An arginine on a helix of the target, a SWIM-type domain-containing protein from Rubrobacteraceae, meets glutamates from both chains of the starting antibody Fv. Beside it lies a largely nonpolar helical surface bordered by loops.

Target sequence: MSKGSVARRACRGLALWRRLGAEIRTTPAGGLSVPSCSRPGRSYRVSLAGEGRCGCADWRRRKEPCKHVYAALVWAAKRRVALRIAESERVAA

Starting design: VH: QVQLVQSGAEVKKPGASVKVSCKVSGYTSTNYEIHWVRQAPGKGLEWMGGFIGLKGLIIYAQKFQGRVTMTEDTSTDTAYMELSSLRSEDTAVYYCATNPDGLVIGFEFDPWGRGTLVTVSS VL: QSALTQPPSASGSPGQSVTISCTGTSSDIGEIDSVSWYQQHPGKAPKLMIYEVSKRASGVPDRFSGSKSGNTASLTVSGLQAEDEADYYCSSFDISTFAIVFGTGTKVTVL

Co-folded model of the target and the binder:
Amino acid sequence: MSKGSVARRACRGLALWRRLGAEIRTTPAGGLSVPSCSRPGRSYRVSLAGEGRCGCADWRRRKEPCKHVYAALVWAAKRRVALRIAESERVAA
Amino acid sequence: QVQLVQSGAEVKKPGASVKVSCKVSGYTSTNYEIHWVRQAPGKGLEWMGGFIGLKGLIIYAQKFQGRVTMTEDTSTDTAYMELSSLRSEDTAVYYCATNPDGLVIGFEFDPWGRGTLVTVSS
Amino acid sequence: QSALTQPPSASGSPGQSVTISCTGTSSDIGEIDSVSWYQQHPGKAPKLMIYEVSKRASGVPDRFSGSKSGNTASLTVSGLQAEDEADYYCSSFDISTFAIVFGTGTKVTVL
Repeated sequence: MSKGSVARRACRGLALWRRLGAEIRTTPAGGLSVPSCSRPGRSYRVSLAGEGRCGCADWRRRKEPCKHVYAALVWAAKRRVALRIAESERVAA
Repeated sequence: QVQLVQSGAEVKKPGASVKVSCKVSGYTSTNYEIHWVRQAPGKGLEWMGGFIGLKGLIIYAQKFQGRVTMTEDTSTDTAYMELSSLRSEDTAVYYCATNPDGLVIGFEFDPWGRGTLVTVSS
Repeated sequence: QSALTQPPSASGSPGQSVTISCTGTSSDIGEIDSVSWYQQHPGKAPKLMIYEVSKRASGVPDRFSGSKSGNTASLTVSGLQAEDEADYYCSSFDISTFAIVFGTGTKVTVL
């Protein structure tokens, strides 16, 4: 069962946000830049659209929210930022 | 105007399961987040779980972890909450509720369903 | 999950003010502005009154106001009217668990 995996990664995401959350920023290409814990100066591009995405090894292996995605969710919750699925596709139809 | 239309009252015996439905009607976005909140007679509101922030991410309240399952059928715009191993203390009104449209992660519930009374008795 | 703490009751005469406290922790009230307040009349679903600590929901009169200090949020109902007699619940998002938590509830009586 992956129930402990969700709780563990959410906890790590909160810890990441508390330590490095001030470095989380929107990017011109869309999504968020979330700093790496283990690699100073490195960041991952995170999308909160759909099921969420991140470029880190954990997300690429599991395709489930990693700590970077959870940190981004805390950032969005604090800023009350709605990152929407592409609305233009619904409107254009 | 979004409306949440819940299934009717149910009577169950201890040990059974119940599955309550919540149909979303009216104008909706594809990103609405359904949450489930219950209220025992004369008692307060208790959050059970819901879809949080991302498509497919479900968080259950610790108290219900292992007994509750929340699902969604996008073809019918209907959410479901199933609670297993029912006990008398699970007698409550079960509400579905959602966040205002357009939020990835929201904290307030508007609108609410009218509630579904589930009675667990021998 | 620990509920947010509210006084069980509060009362006032018409025209007076009542204030309801809602106390939690740093992870649910202190660090994030996610407090909501709900009014519930008997037999009815809860109605959203305040969100994001201090913002009034659509159609809610300005005699309802919200605030917080530290780990305690407050709802103030000024100019108390008979229809304000109801149960009131706070809620917030807990960033440590990603869970919603409700307060214990306060019955407001208009004397």

All structures and outcomes here are computed, so even a believable effect on binding remains unmeasured. Numbering is sequential along each chain, and residues without a heavy-chain or light-chain label, such as that arginine, R80, belong to the target.

## Heavy-chain position 57

What does heavy-chain L57V do in CDR-H2?

It is predicted to weaken binding greatly. The leucine only grazes Y70 and L73, yet the valine design has no reliable pose. Such light contact does not explain so large a loss.

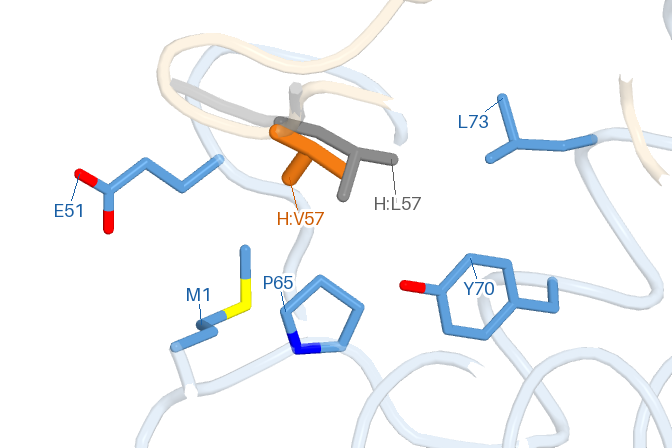
Heavy-chain L57V near Y70 and L73, with the old side chain gray, the new one orange and target residues blue. Throughout, dashed lines are the polar contacts of just the one model drawn; the text goes by what most predictions agree on, which may be fewer bonds.

## Heavy-chain position 54

How does heavy-chain L54W fare in the same loop?

Predicted binding weakens sharply. The leucine nestles against L48, E51, G52 and L73, whereas the tryptophan design cannot be placed with confidence. The larger ring system may not fit there.

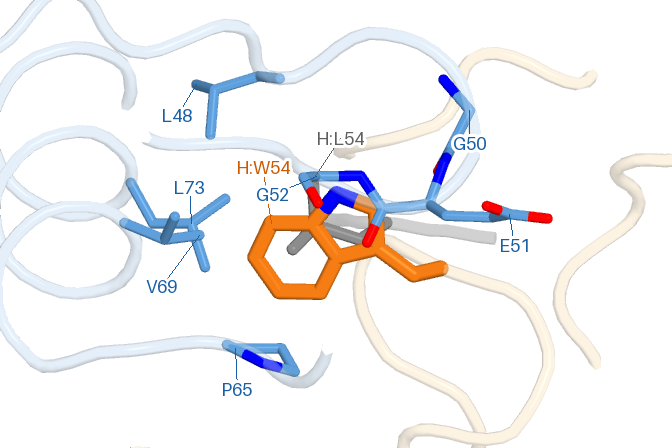
Heavy-chain L54W among L48, E51, G52 and L73.

## Heavy-chain position 53

What follows from the neighbouring substitution, heavy-chain G53D?

Much weaker binding is predicted. The glycine skims L48 and L73, and no dependable pose emerges with aspartate. A charged side chain probably suits these nonpolar neighbours poorly.

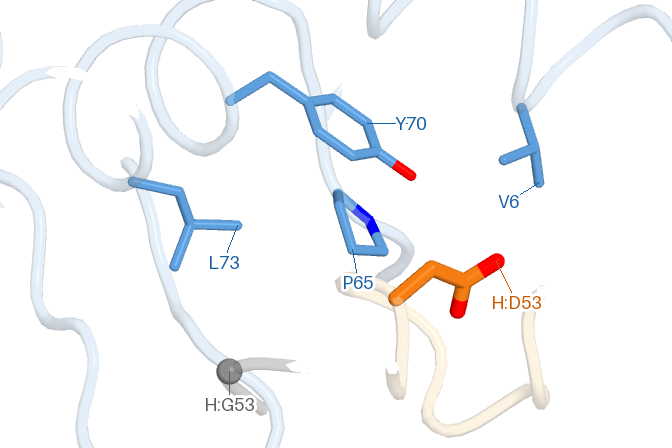
Heavy-chain G53D, laid onto the earlier design's pose, near P65, Y70 and L73.

## Light-chain position 93

What is the effect of light-chain F93L in CDR-L3?

It is predicted to weaken binding severely. Phenylalanine brushes A77, while leucine makes no lasting target contact. Heavy-chain K55 also loses its packing against E51, and heavy-chain V104 leaves A82, so the ring may help position nearby loops.

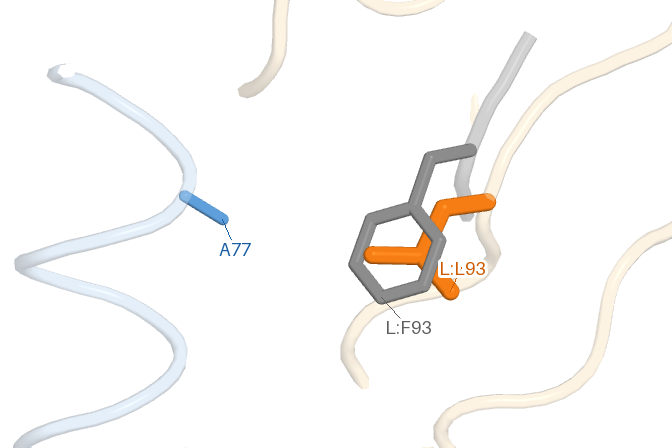
Light-chain F93L beside A77.

## Light-chain positions 31 and 95

How do light-chain E31W and I95V perform together?

The pair is predicted to weaken binding greatly. Beforehand, light-chain E31 in CDR-L1 forms a salt bridge with R18 and a backbone hydrogen bond to K78, while light-chain I95 in CDR-L3 rests against L14 and V74. The new pose is uncertain. Tryptophan cannot keep the charge pairing and valine has less reach, but their effects cannot be separated.

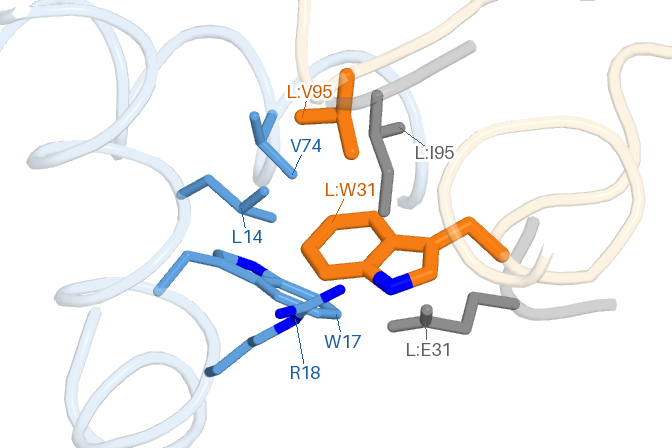
Light-chain E31W and I95V with L14, W17, R18 and V74.

## Heavy-chain positions 30 and 107

What happens with heavy-chain T30L in CDR-H1 and F107V in CDR-H3?

Binding is predicted to weaken. Heavy-chain position 30 has no stable target contact in either form. Heavy-chain F107 lies against A77, whereas valine just reaches R80. Losing the ring is a plausible cause, despite a new salt bridge between light-chain E52 and R84, though neither substitution is tested alone.

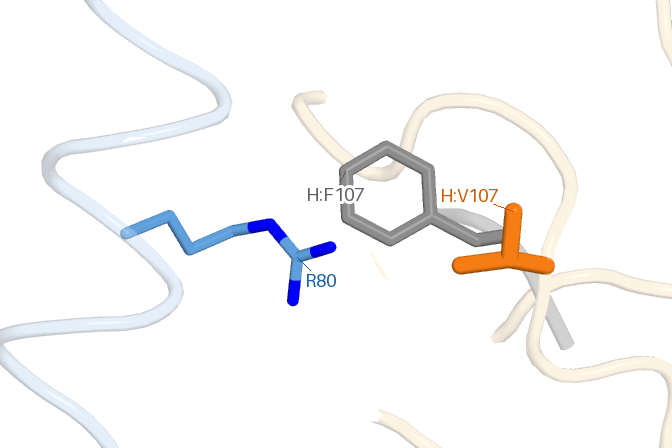
Heavy-chain F107V near R80, with the old binder laid onto the new pose.

## Heavy-chain positions 103 and 108

How does the design respond to heavy-chain L103H and E108D in CDR-H3?

A large weakening of binding is predicted. The leucine lightly touches R80, A82 and R84, and the glutamate forms a salt bridge with R80. The new design gives no trustworthy pose. Aspartate may be too short for that bridge, although histidine could also contribute.

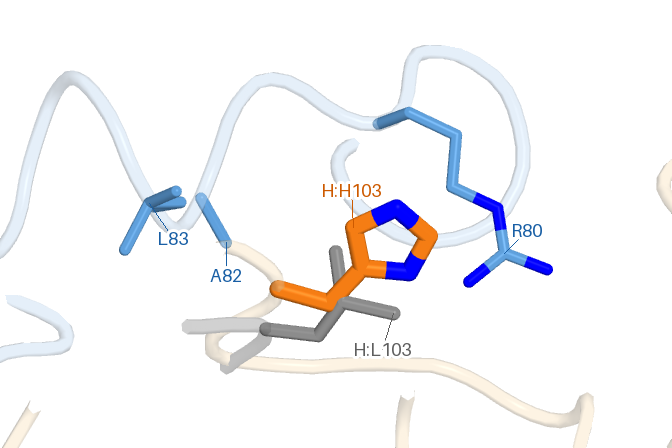
Heavy-chain L103H near R80, A82 and L83.

## Heavy-chain position 56

What does heavy-chain G56S do in CDR-H2?

It is predicted to strengthen binding. Glycine has no consistent target contact, while serine settles against E51, even as heavy-chain K55 stops packing there and heavy-chain V104 leaves A82. A small polar side chain seems to suit this acidic loop residue. This becomes the working design, replacing the starting sequence.

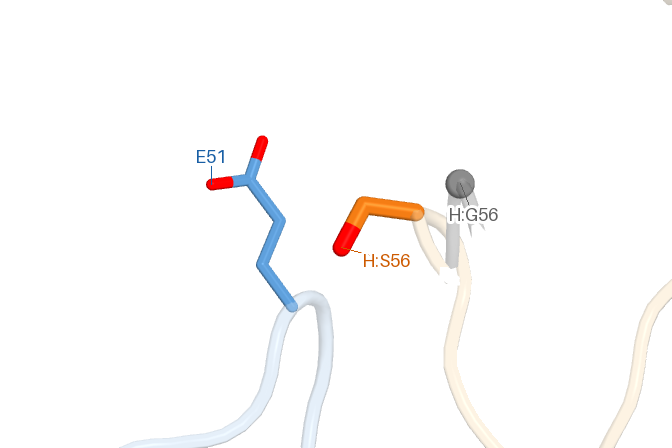
Heavy-chain G56S beside E51.

## Heavy-chain position 54 and light-chain position 31

What comes of pairing heavy-chain L54I with light-chain E31D?

Predicted binding is far weaker than in the working design. Isoleucine keeps L48, E51 and G52 but loses L73. Aspartate hydrogen-bonds to K78 through its backbone but lacks the R18 salt bridge. CDR-H3 also loses backbone hydrogen bonds with V81 and L83. Both substitutions preserve chemical character, so shape or reach probably matters at one or both sites.

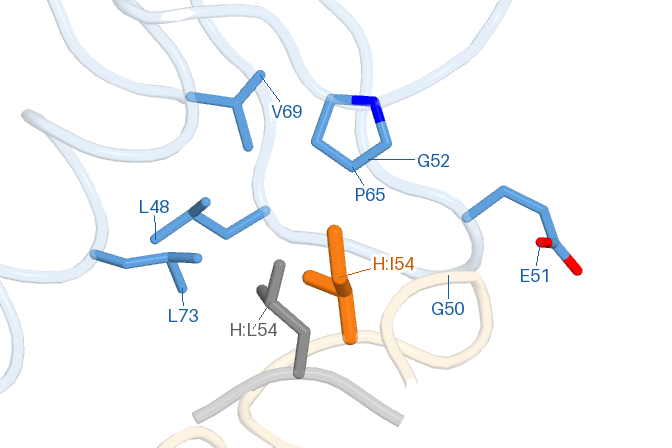
Heavy-chain L54I among L48, E51, G52 and L73.

## Heavy-chain positions 101 and 106

How do heavy-chain D101S and G106D fare in CDR-H3?

Together they are predicted to weaken binding sharply. The original aspartate has no regular target partner, and the glycine grazes R80. With no reliable pose for the new design, contacts cannot establish the cause.

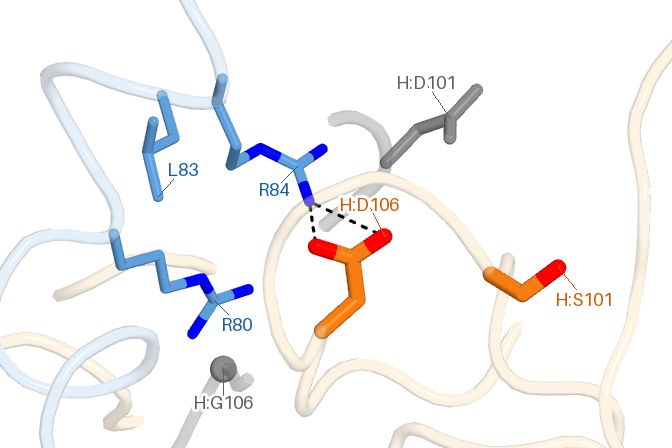
Heavy-chain G106D and D101S with R80, L83 and R84.

## Heavy-chain position 56 and light-chain position 95

What is the result of heavy-chain S56T with light-chain I95R?

Binding is expected to weaken greatly. The serine sits against E51 and the isoleucine against L14 and V74, but their replacements cannot be placed reliably. Arginine may bring unwelcome charge to a nonpolar patch, or threonine's extra methyl may crowd the loop.

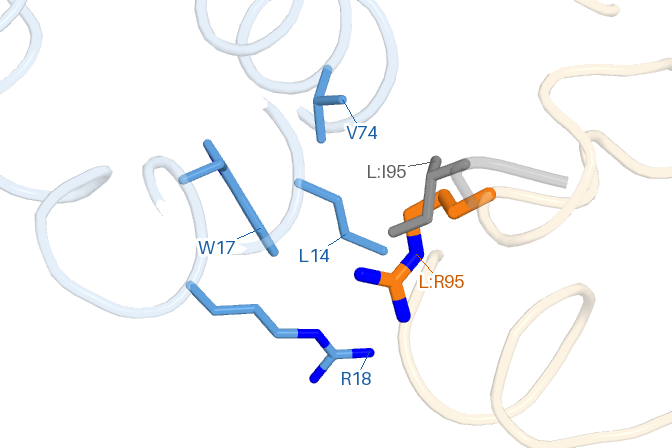
Light-chain I95R near L14, W17, R18 and V74.

## Heavy-chain positions 33 and 103

What happens with heavy-chain E33F in CDR-H1 and L103Y in CDR-H3?

The combination is predicted to strengthen binding. Heavy-chain position 33 makes no lasting target contact either way, and tyrosine lies against R80 as leucine does in the working design. Elsewhere, heavy-chain S56 gains a hydrogen bond to the E51 backbone, and heavy-chain L57 packs against P65 and Y70. The benefit may come indirectly through better seating of CDR-H2, and neither substitution can take sole credit. Both join the working design.

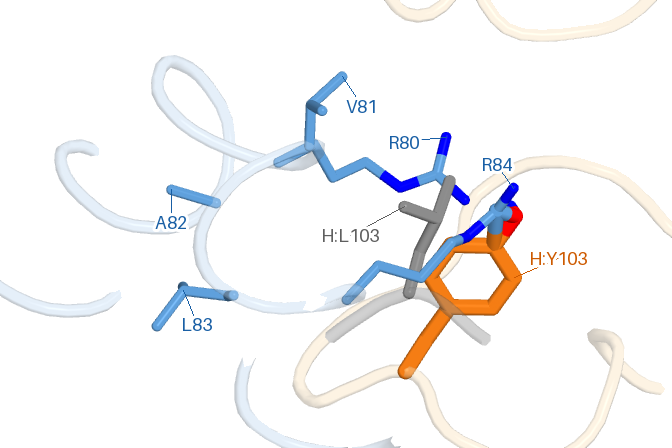
Heavy-chain L103Y near R80, A82 and L83.

## Heavy-chain position 101

What does heavy-chain D101S do on its own?

Predicted binding is essentially unchanged, and the substitution is not kept. Neither residue holds a target contact, though heavy-chain I105 gains one with L73. This points to heavy-chain G106D as the likelier problem in the earlier pair, although the background now differs.

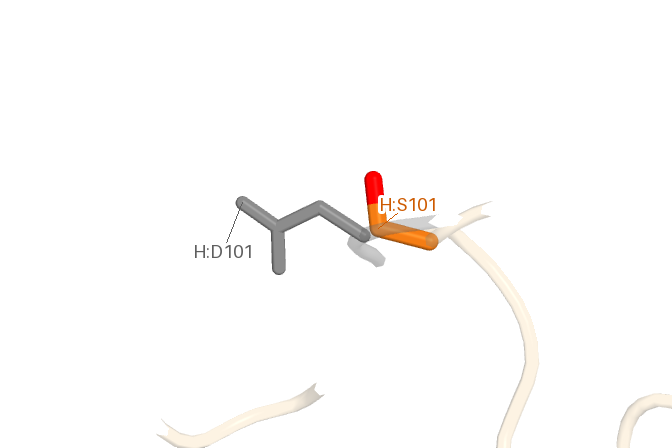
Heavy-chain D101S, with no target residue close enough to be drawn.

## Heavy-chain position 108

How does heavy-chain E108L affect the design?

It is predicted to weaken binding severely. The R80 salt bridge disappears, and leucine finds no stable partner. The pose shifts, taking heavy-chain Y103 off R80 and heavy-chain L54 off L73. The charge pair therefore appears to help hold the whole antibody in position.

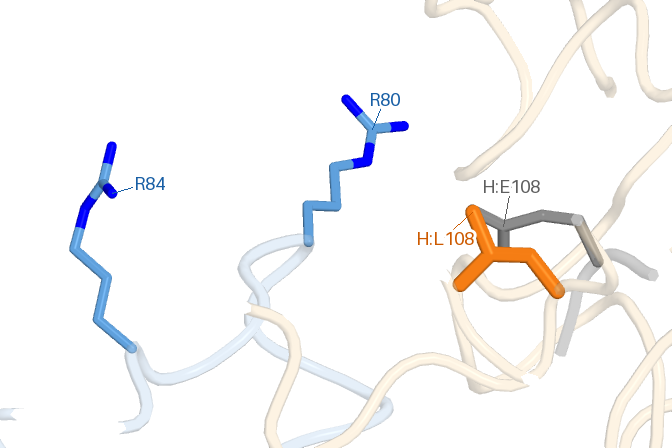
Heavy-chain E108L with R80 and R84.

## Heavy-chain position 54 again

What follows from heavy-chain L54G?

Weaker binding is predicted. Leucine's packing against L48, E51, G52 and L73 gives way to a hydrogen bond between the glycine and L48 backbones. The antibody shifts, bringing heavy-chain I52 onto L73 and heavy-chain I105 onto L48, which may partly compensate for the missing side chain.

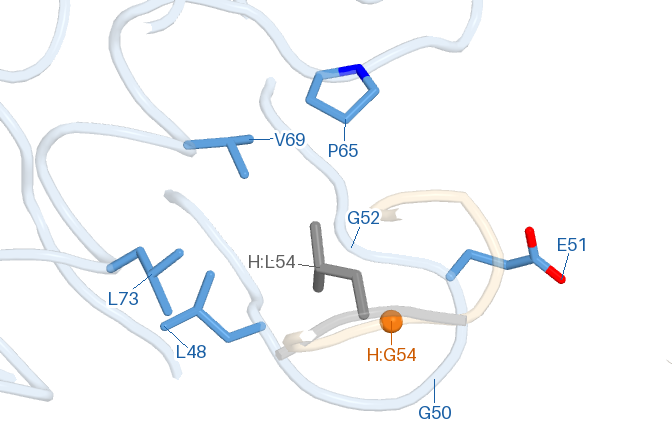
Heavy-chain L54G among L48, E51, G52 and L73.

## Heavy-chain position 102 and light-chain position 93

How does heavy-chain G102E in CDR-H3 combine with light-chain F93L?

The two are predicted to weaken binding. Heavy-chain position 102 has no persistent target contact before or after, while the phenylalanine's packing against A77 fades to a light touch with leucine. The pose moves, and heavy-chain Y103 leaves R80. This agrees with the earlier result for light-chain F93L, but the glutamate's share is unknown.

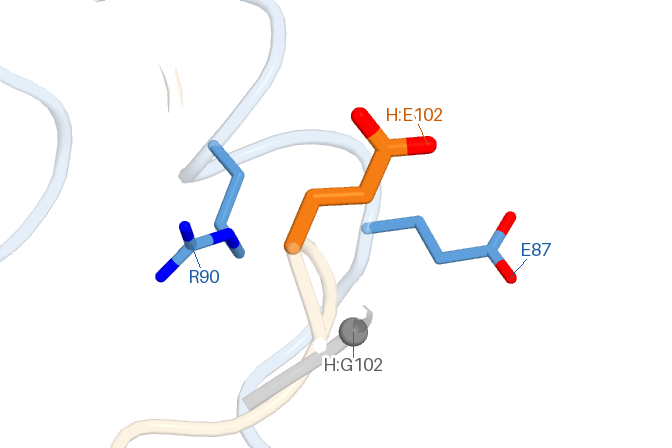
Heavy-chain G102E with E87 and R90.

## What the target favors

The best design overall carries heavy-chain E33F, G56S and L103Y. It is predicted to bind more strongly than the start, with moderate confidence in its interface.

Final design: VH: QVQLVQSGAEVKKPGASVKVSCKVSGYTSTNYFIHWVRQAPGKGLEWMGGFIGLKSLIIYAQKFQGRVTMTEDTSTDTAYMELSSLRSEDTAVYYCATNPDGYVIGFEFDPWGRGTLVTVSS VL: QSALTQPPSASGSPGQSVTISCTGTSSDIGEIDSVSWYQQHPGKAPKLMIYEVSKRASGVPDRFSGSKSGNTASLTVSGLQAEDEADYYCSSFDISTFAIVFGTGTKVTVL

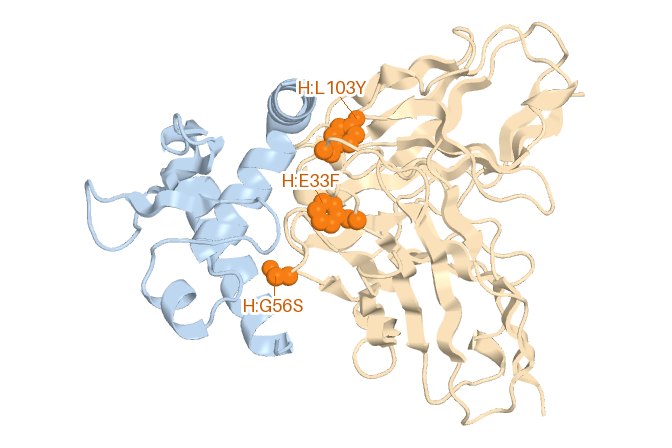
The final complex, with the target pale blue, the binder pale orange and the side chains of heavy-chain E33F, G56S and L103Y as orange spheres.

The predictions favor glutamates facing the target's arginines: heavy-chain E108 and light-chain E52 at R80, and light-chain E31 at R18. Along the helices they favor nonpolar side chains, with heavy-chain F107 and light-chain F93 over A77, light-chain I95 on L14, and the unvaried light-chain F98 against Y70, L73 and V74. Heavy-chain Y103, which lies on R80, and heavy-chain F33 are supported only as a pair.

Near the target's loops, the preferred residues are leucines at heavy-chain positions 54 and 57, glycine at 53 and serine at 56. The predictions argue against enlarging or removing the heavy-chain L54 side chain, giving up the light-chain F93 ring, or making heavy-chain E108 nonpolar. Less directly, paired substitutions also disfavor shortening the bridging glutamates and adding charge at heavy-chain position 106 or light-chain position 95.